Designing a minibinder against a Pseudooceanicola phasin

The target is a phasin protein from Pseudooceanicola, or possibly one domain of it: MAKEDTFLAQLAGMNPALKVYEAWMRGTTDLMAFAAKRFEKDLEFQKSLITAKPQDLPHLQMQFWQGVLDDYHEEAGRMVSYAREAGVPNI

Starting binder and first template: SNEETKKFLKDIIDATIEKLEEEFGGGNPTLADVVDAIEDLRDDLLDGKDVKDSRQNLVEAMRNYSLANIFPPGALALIYFIFFVLAELAHE

Here is the predicted structure of the unmutated complex.
Amino acid sequence: MAKEDTFLAQLAGMNPALKVYEAWMRGTTDLMAFAAKRFEKDLEFQKSLITAKPQDLPHLQMQFWQGVLDDYHEEAGRMVSYAREAGVPNI
Amino acid sequence: SNEETKKFLKDIIDATIEKLEEEFGGGNPTLADVVDAIEDLRDDLLDGKDVKDSRQNLVEAMRNYSLANIFPPGALALIYFIFFVLAELAHE
């Protein structure tokens, strides 16, 4: 991971088009990691529903969907923050 | 520009809503409530309004949808994509 990032950063310094490619590959890798984490959380939630009492279901669903929206907000913030770090502010 | 980015994200959300309703709408009242909540959150984000209530309404709509329906993978895929775009819009 770090070796690939360093190598891609060196290539990007040699060619502006490679800089764009490097940014896309890093963003794609982060999104894939996020998707895998979401899948695991969705599976864990489904497993918790197997043992849930019917009266607990509305609360469990509420907590789950709150967590989904929180995770998407955090991921979008990470992607914005990552892009800013890669593009280093001029000021 | 920021306004051009907001319009682009809005257009993506709206197109995805149209697809969601076309494929899964069929007079489903809890899905219609989800769409209404998405549209309210979208509008609050575009207008720079506080999103606390509209976000909570979306959580409640998803809860009600989940209690009333089996989770069809296609509907959830579209809904999750809308959530991602809404989150991007929130950071604009």
């Amino acid at each position: 991971m770090a070796k690939e990032d360093t190598f891609l950063a060196q290539l990007a310094g040699m060619n502006p088009a490679l800089k764009v490619y490097e940014a896309w590959m890093r963003g794609t890798t982060d999104l894939m990691a996020f998707a895998a984490k979401r899948f695991e959380k969705d599976l864990e939630f489904q497993k918790s529903l197997i043992t849930a009492k019917p009266q607990d279901l509305p609360h469990l669903q509420m907590q789950f969907w709150q967590g989904v929206l929180d995770d998407y907000h955090e991921e979008a913030g990470r992607m914005v923050s990552y892009a800013r770090e890669a593009g280093v502010p001029n000021i | 520009s920021n306004e051009e980015t907001k319009k682009f994200l809005k257009d993506i959300i709206d197109a995805t809503i149209e697809k969601l309703e076309e494929e899964f709408g069929g007079g489903n009242p809890t899905l219609a409530d989800v769409v209404d909540a998405i549209e309210d959150l979208r509008d609050d984000l575009l207008d720079g309004k506080d999103v606390k209530d509209s976000r909570q309404n979306l959580v409640e709509a998803m809860r009600n949808y989940s209690l009333a329906n089996i989770f069809p993978p296609g509907a959830l895929a579209l809904i999750y994509f809308i959530f991602f775009v809404l989150a991007e819009l929130a950071h604009e």

All structures and effects on binding described here come from computation, not from measurement.

Q: Round 1 puts serine in place of His91, in the binder's fourth helix. What happens to binding?

A: Predicted affinity decreases, and the template keeps histidine. His91 rests against the target's His73, Ala76 and Gly77 and hydrogen-bonds to the backbone of His73 and Gly77. Serine only grazes target Ala76 and Val80. Although it can also form hydrogen bonds, it is probably too short to reach the same partners.

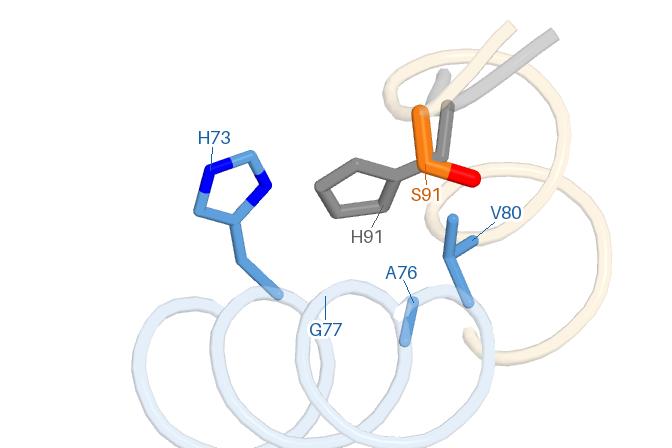
Serine (orange) in place of binder His91 (gray), with target His73, Ala76, Gly77 and Val80 in blue. Each close-up shows one of several predicted models, with close polar atoms joined by dashes; a bond that most other predictions lack is treated as absent in the text.

Q: What does tryptophan in place of Met62, in the binder's third helix, do in round 2?

A: It is predicted to impair binding severely and is dropped. The binder's methionine lies against target Trp65, whereas the variant cannot be placed reliably on the target. A flexible side chain can mould itself around Trp65, and a rigid double ring may simply not fit.

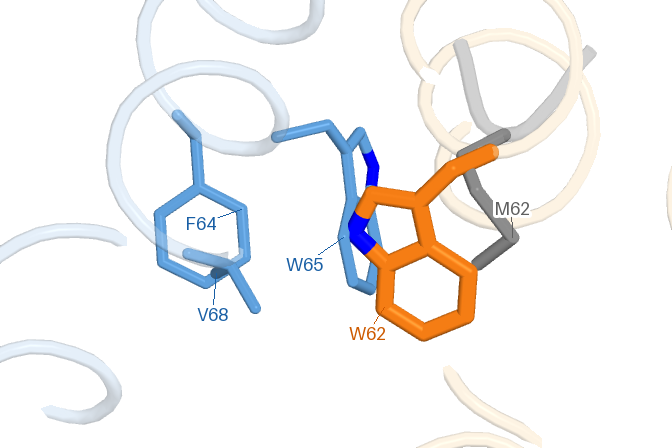
Tryptophan in place of binder Met62, overlaid on the template's pose, with target Phe64, Trp65 and Val68.

Q: Round 3 tries phenylalanine in place of Leu58, also in the binder's third helix. How does it fare?

A: The variant is a far poorer predicted binder, so leucine stays. Leu58 makes a hydrophobic contact with target Leu69, but with phenylalanine the model finds no convincing bound arrangement. Both side chains are nonpolar, which suggests that size or shape is the difficulty.

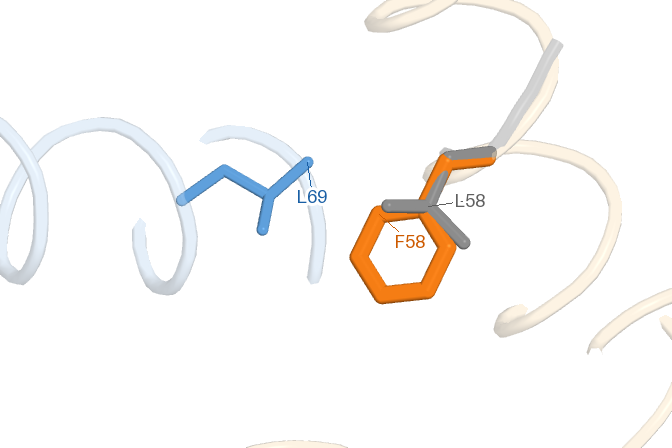
Phenylalanine in place of binder Leu58, overlaid on the template's pose, with target Leu69.

Q: And histidine in place of the binder's Leu58, in round 4?

A: This too is predicted to be strongly deleterious and is discarded. The leucine contact with target Leu69 again gives way to an uncertain complex. Since a polar ring and a nonpolar ring fare alike, the site seems to prefer a branched aliphatic side chain to a flat one.

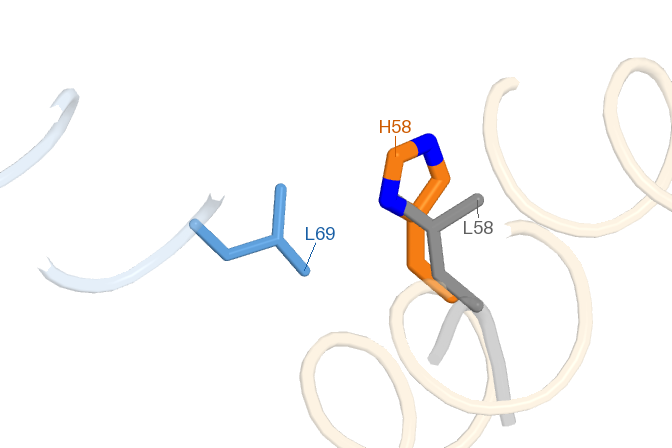
Histidine in place of binder Leu58, overlaid on the template's pose, with target Leu69.

Q: In round 5, the binder's third helix has phenylalanine in place of Leu67. What is the effect?

A: By the model, this design is much less likely to bind, and the template stands. Leu67 nestles against target Leu57, Pro58 and Gln61. The variant's position is too uncertain for its contacts to be read, but the larger ring may be unable to follow the surface that leucine covers.

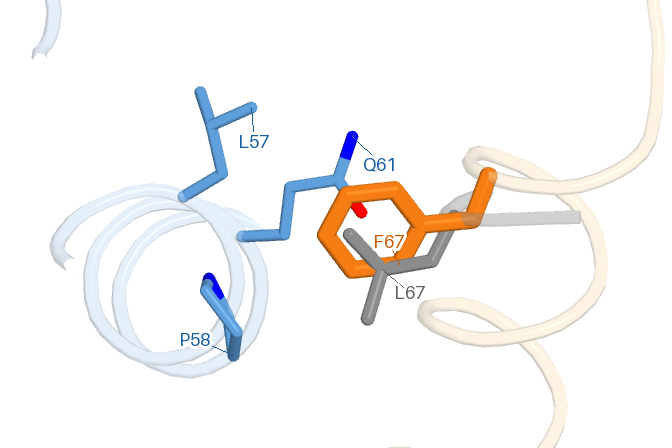
Phenylalanine in place of binder Leu67, with target Leu57, Pro58 and Gln61.

Q: What follows from aspartate in place of Glu88, in the binder's fourth helix, in round 6?

A: Predicted affinity decreases sharply, and the change is not kept. Glu88 touches target Ala76, while the aspartate variant has no dependable binding mode. The shorter side chain may hold its charge too close to a nonpolar surface, and aspartate is also less suited to a helix than glutamate.

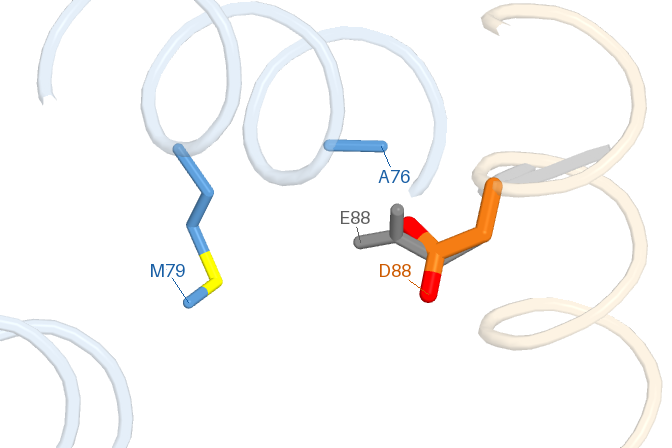
Aspartate in place of binder Glu88, overlaid on the template's pose, with target Ala76 and Met79.

Q: Round 7 puts proline in place of Ser66, in the binder's third helix. How does binding respond?

A: The change is predicted to be highly deleterious, so serine remains. Ser66 contacts target Gln61 and hydrogen-bonds to target Trp65. With proline, the model cannot settle on a complex. Proline lacks both the hydroxyl and the backbone amide hydrogen, so it probably removes that bond and distorts the helix as well.

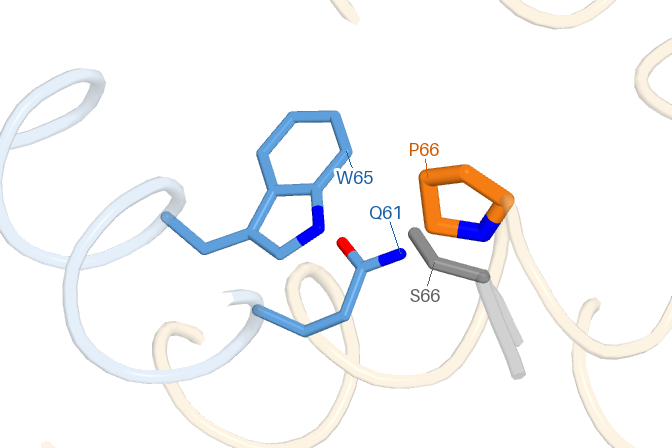
Proline in place of binder Ser66, overlaid on the template's pose, with target Gln61 and Trp65.

Q: How does aspartate in place of Val59, in the binder's third helix, perform in round 8?

A: It gives a much poorer predicted binder and is set aside. Val59 sits among the target's Met62, Trp65 and Gln66, and no trustworthy complex emerges once it is aspartate. A likely cause is the cost of stripping water from a charged group in these largely nonpolar surroundings.

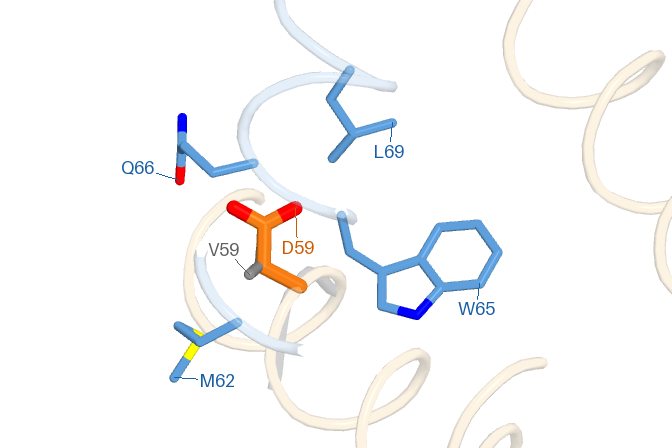
Aspartate in place of binder Val59, overlaid on the template's pose, with target Met62, Trp65, Gln66 and Leu69.

Q: Round 9 tries alanine in place of Arg63, in the binder's third helix. What happens?

A: Predicted affinity increases greatly, and this design becomes the template. Arg63 lies across target Pro58, Gln61 and Met62. Alanine retains only Gln61 and Met62, and binder Ser66 also loses its contact with target Gln61. These losses do not explain the gain, but perhaps the long, charged arginine costs more to accommodate than its contacts return.

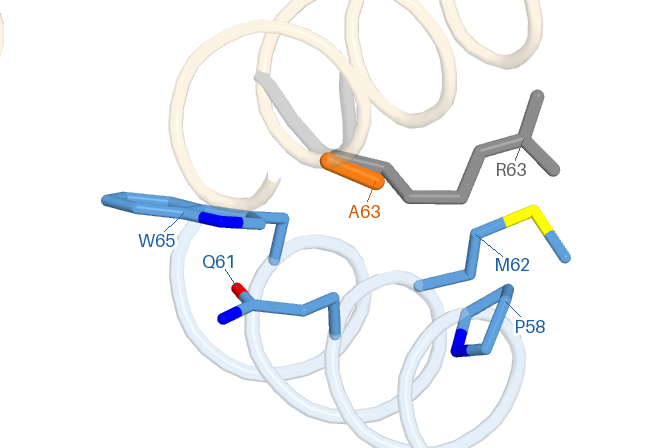
Alanine in place of binder Arg63, with target Pro58, Gln61, Met62 and Trp65.

Q: What does leucine in place of the binder's Glu88 do in round 10?

A: It is predicted to improve binding and joins Ala63 in the template. Leucine meets target Ala76, as glutamate does. Elsewhere, binder Arg55 gains a hydrogen bond to the backbone of target Leu69, binder Ser66 regains target Gln61, and binder Phe84 reaches target Glu75. Taken with the aspartate result, this suggests that the surface around Ala76 suits a hydrophobic partner better than an acidic one.

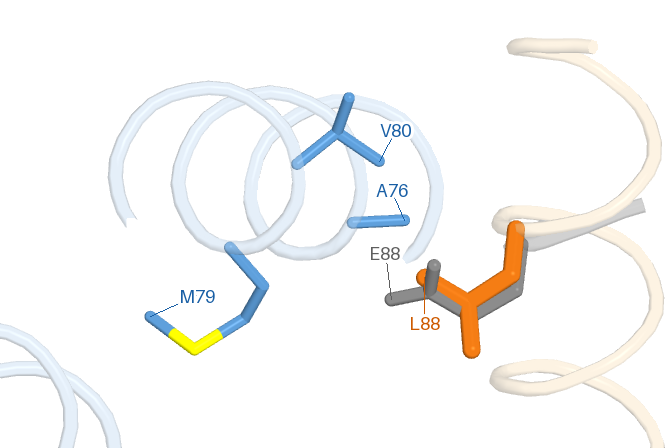
Leucine in place of binder Glu88, with target Ala76, Met79 and Val80.

Q: Round 11 puts threonine in place of Ala87, in the binder's fourth helix. How does it compare?

A: The variant is a poorer predicted binder, and alanine stays. Ala87 lies against target Tyr72. Threonine keeps that contact, hydrogen-bonds to the Tyr72 backbone and touches target His73, yet the contacts that binder Arg55, Ser66 and Phe84 gain in round 10 disappear. Its extra bulk may shift the helices enough to outweigh the local gains.

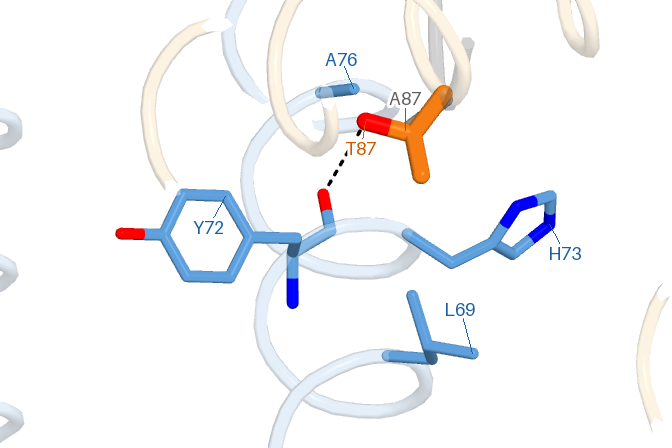
Threonine in place of binder Ala87, with target Leu69, Tyr72, His73 and Ala76.

Q: What about threonine in place of the binder's Val59, in round 12?

A: The change is predicted to be neutral, and the template retains valine. Threonine has nearly the same shape and meets the same target residues, Met62, Trp65 and Gln66. The site apparently tolerates a hydroxyl on a valine-like frame, though not the charge and different shape of aspartate.

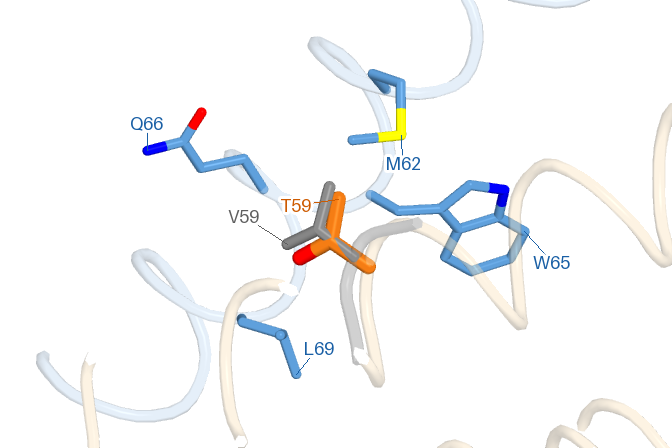
Threonine in place of binder Val59, with target Met62, Trp65, Gln66 and Leu69.

Q: Round 13 tries glutamine in place of Glu92, in the loop that ends the binder. What is the effect?

A: It is predicted to be beneficial and is carried into the template. Glu92 has no consistent contact with the target, whereas glutamine brushes target Val80, Asn90 and Ile91. Thr5, in the binder's first helix, also gains a hydrogen bond to the backbone of Asn90. Removing the negative charge may let the target's tail come closer.

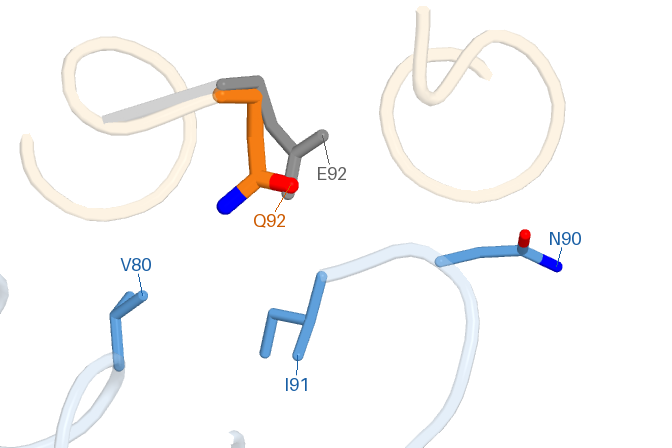
Glutamine in place of binder Glu92, with target Val80, Asn90 and Ile91.

Q: With Gln92 now in the template, how does threonine in place of the binder's Ala87 fare in round 14?

A: Again predicted affinity decreases, and alanine is retained. Beyond alanine's contact with target Tyr72, threonine once more bonds to that residue's backbone and reaches target His73, while binder Ser66 loses target Gln61. The repeat supports the idea that an added hydrogen bond here comes at the expense of the wider fit.

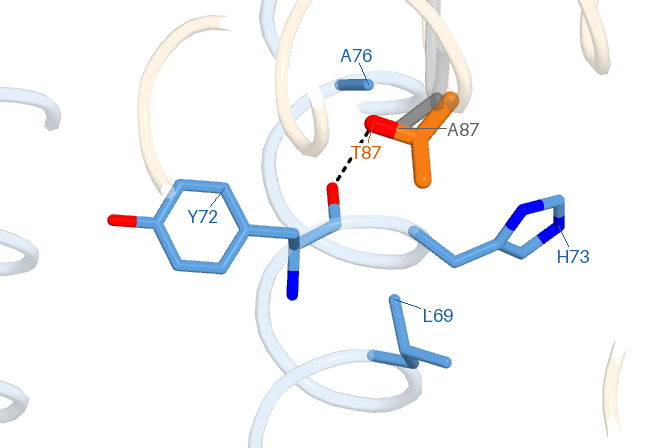
Threonine in place of binder Ala87, with target Leu69, Tyr72, His73 and Ala76.

Q: Round 15 puts leucine in place of Tyr80, in the binder's fourth helix. What happens?

A: Predicted affinity is about the same, so tyrosine stays. Tyr80 hydrogen-bonds to target Asp42 and lies against target Trp65, Val68 and Tyr72, of which leucine keeps only Tyr72. Binder Arg55 also loses its bond to the backbone of target Leu69, and binder Ala87 parts from Tyr72. The contacts do not explain why so much can go at so little cost.

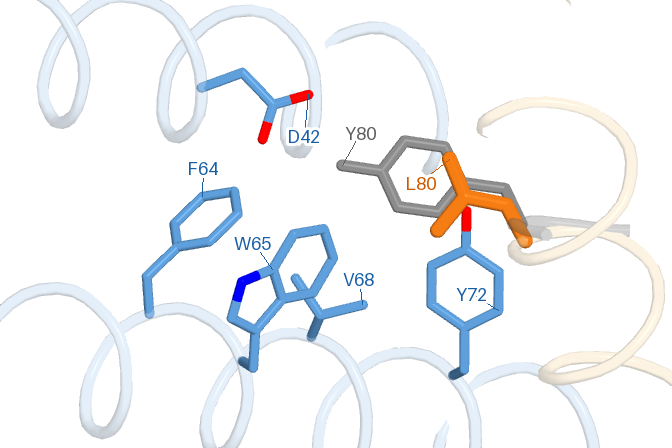
Leucine in place of binder Tyr80, with target Asp42, Phe64, Trp65, Val68 and Tyr72.

Q: What does glycine in place of the binder's Ala87 do in round 16?

A: By the model, the variant is about as likely to bind, and the template is unchanged. The alanine methyl's contact with target Tyr72 goes, leaving glycine only faintly in touch with target His73 and Ala76, while binder His91 picks up target Val80. Given the threonine results, smallness seems to matter more here than any particular contact.

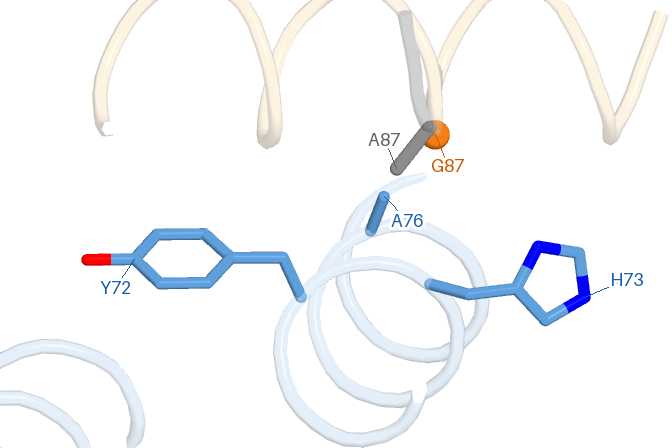
Glycine in place of binder Ala87, with target Tyr72, His73 and Ala76.

Q: Round 17 tries leucine in place of Phe84, in the binder's fourth helix. How does binding respond?

A: The change is predicted to be neutral and is not adopted. In the template, Phe84 spans target Tyr72, Glu75, Ala76 and Met79, whereas leucine reaches only Tyr72. That shared hydrophobic contact may be the main contribution of this position.

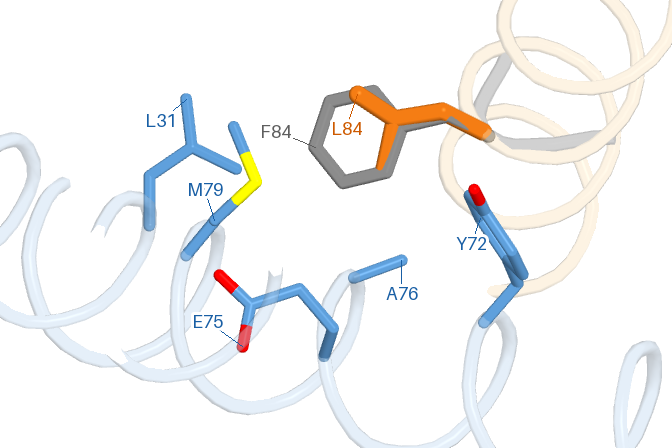
Leucine in place of binder Phe84, with target Leu31, Tyr72, Glu75, Ala76 and Met79.

Q: What follows from aspartate in place of the binder's Gln92, in round 18?

A: It is predicted to impair binding, so glutamine remains. Of the light contacts with target Val80, Asn90 and Ile91, only the one with Asn90 survives, and binder Thr5 loses its hydrogen bond to the Asn90 backbone. Both acidic residues trail glutamine here, pointing to negative charge as the likely drawback.

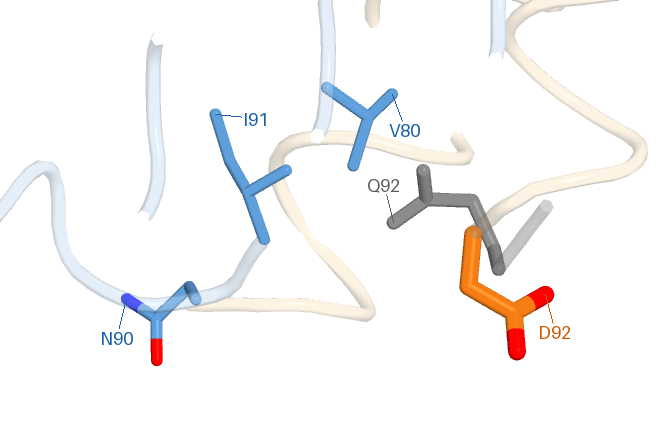
Aspartate in place of binder Gln92, with target Val80, Asn90 and Ile91.

Q: Round 19 puts histidine in place of Arg55, in the binder's third helix. How does it compare?

A: Predicted affinity hardly moves, and the template keeps arginine. Arg55 leans on target Leu69, hydrogen-bonds to its backbone and forms a salt bridge with target Asp70. Histidine preserves only the packing against Leu69. The polar interactions may add little overall, perhaps because water competes for the same groups.

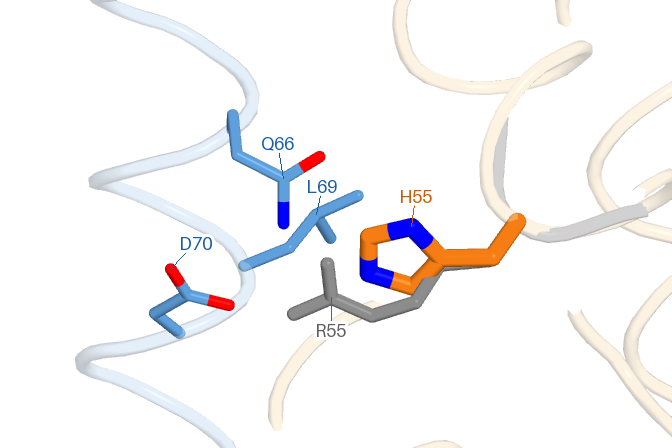
Histidine in place of binder Arg55, with target Gln66, Leu69 and Asp70.

The best design overall is the template from round 13, with alanine in place of Arg63, leucine in place of Glu88 and glutamine in place of Glu92. It is a far better predicted binder than the starting design, and its interface is modelled with confidence.

Final binder: SNEETKKFLKDIIDATIEKLEEEFGGGNPTLADVVDAIEDLRDDLLDGKDVKDSRQNLVEAMANYSLANIFPPGALALIYFIFFVLALLAHQ

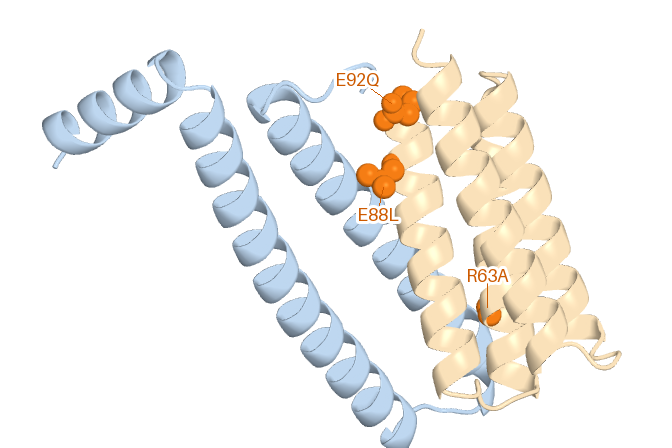
The final complex, with the target in pale blue, the binder in pale orange and the side chains that differ from the start as orange spheres.

The predictions favor a binder whose third and fourth helices cover the target's helical surface around Trp65, Leu69, Tyr72 and Ala76 with well-fitted, mostly nonpolar side chains. In the binder's third helix, this means leucine at 58 and 67, valine or threonine at 59, methionine at 62, alanine rather than arginine at 63, and serine at 66 to hydrogen-bond with target Trp65.

In the binder's fourth helix and tail, they favor alanine or glycine at 87, hydrophobic leucine at 88, histidine at 91 to reach the target's backbone, and uncharged glutamine at 92. Binder Phe83 contacts target Trp65, Val68, Leu69 and Tyr72, but no round tests it. Other binder positions look more forgiving: taken singly, leucine at 80 or 84 and histidine at 55 leave predicted affinity much the same.

By the model, the things to avoid in the binder are rings in place of the side chains at 58, 62 and 67, proline at 66, threonine at 87, serine at 91, and negative charge at 59, 88 or 92. Against this target, suitable size and charge appear to be better guides to predicted binding than added contacts alone.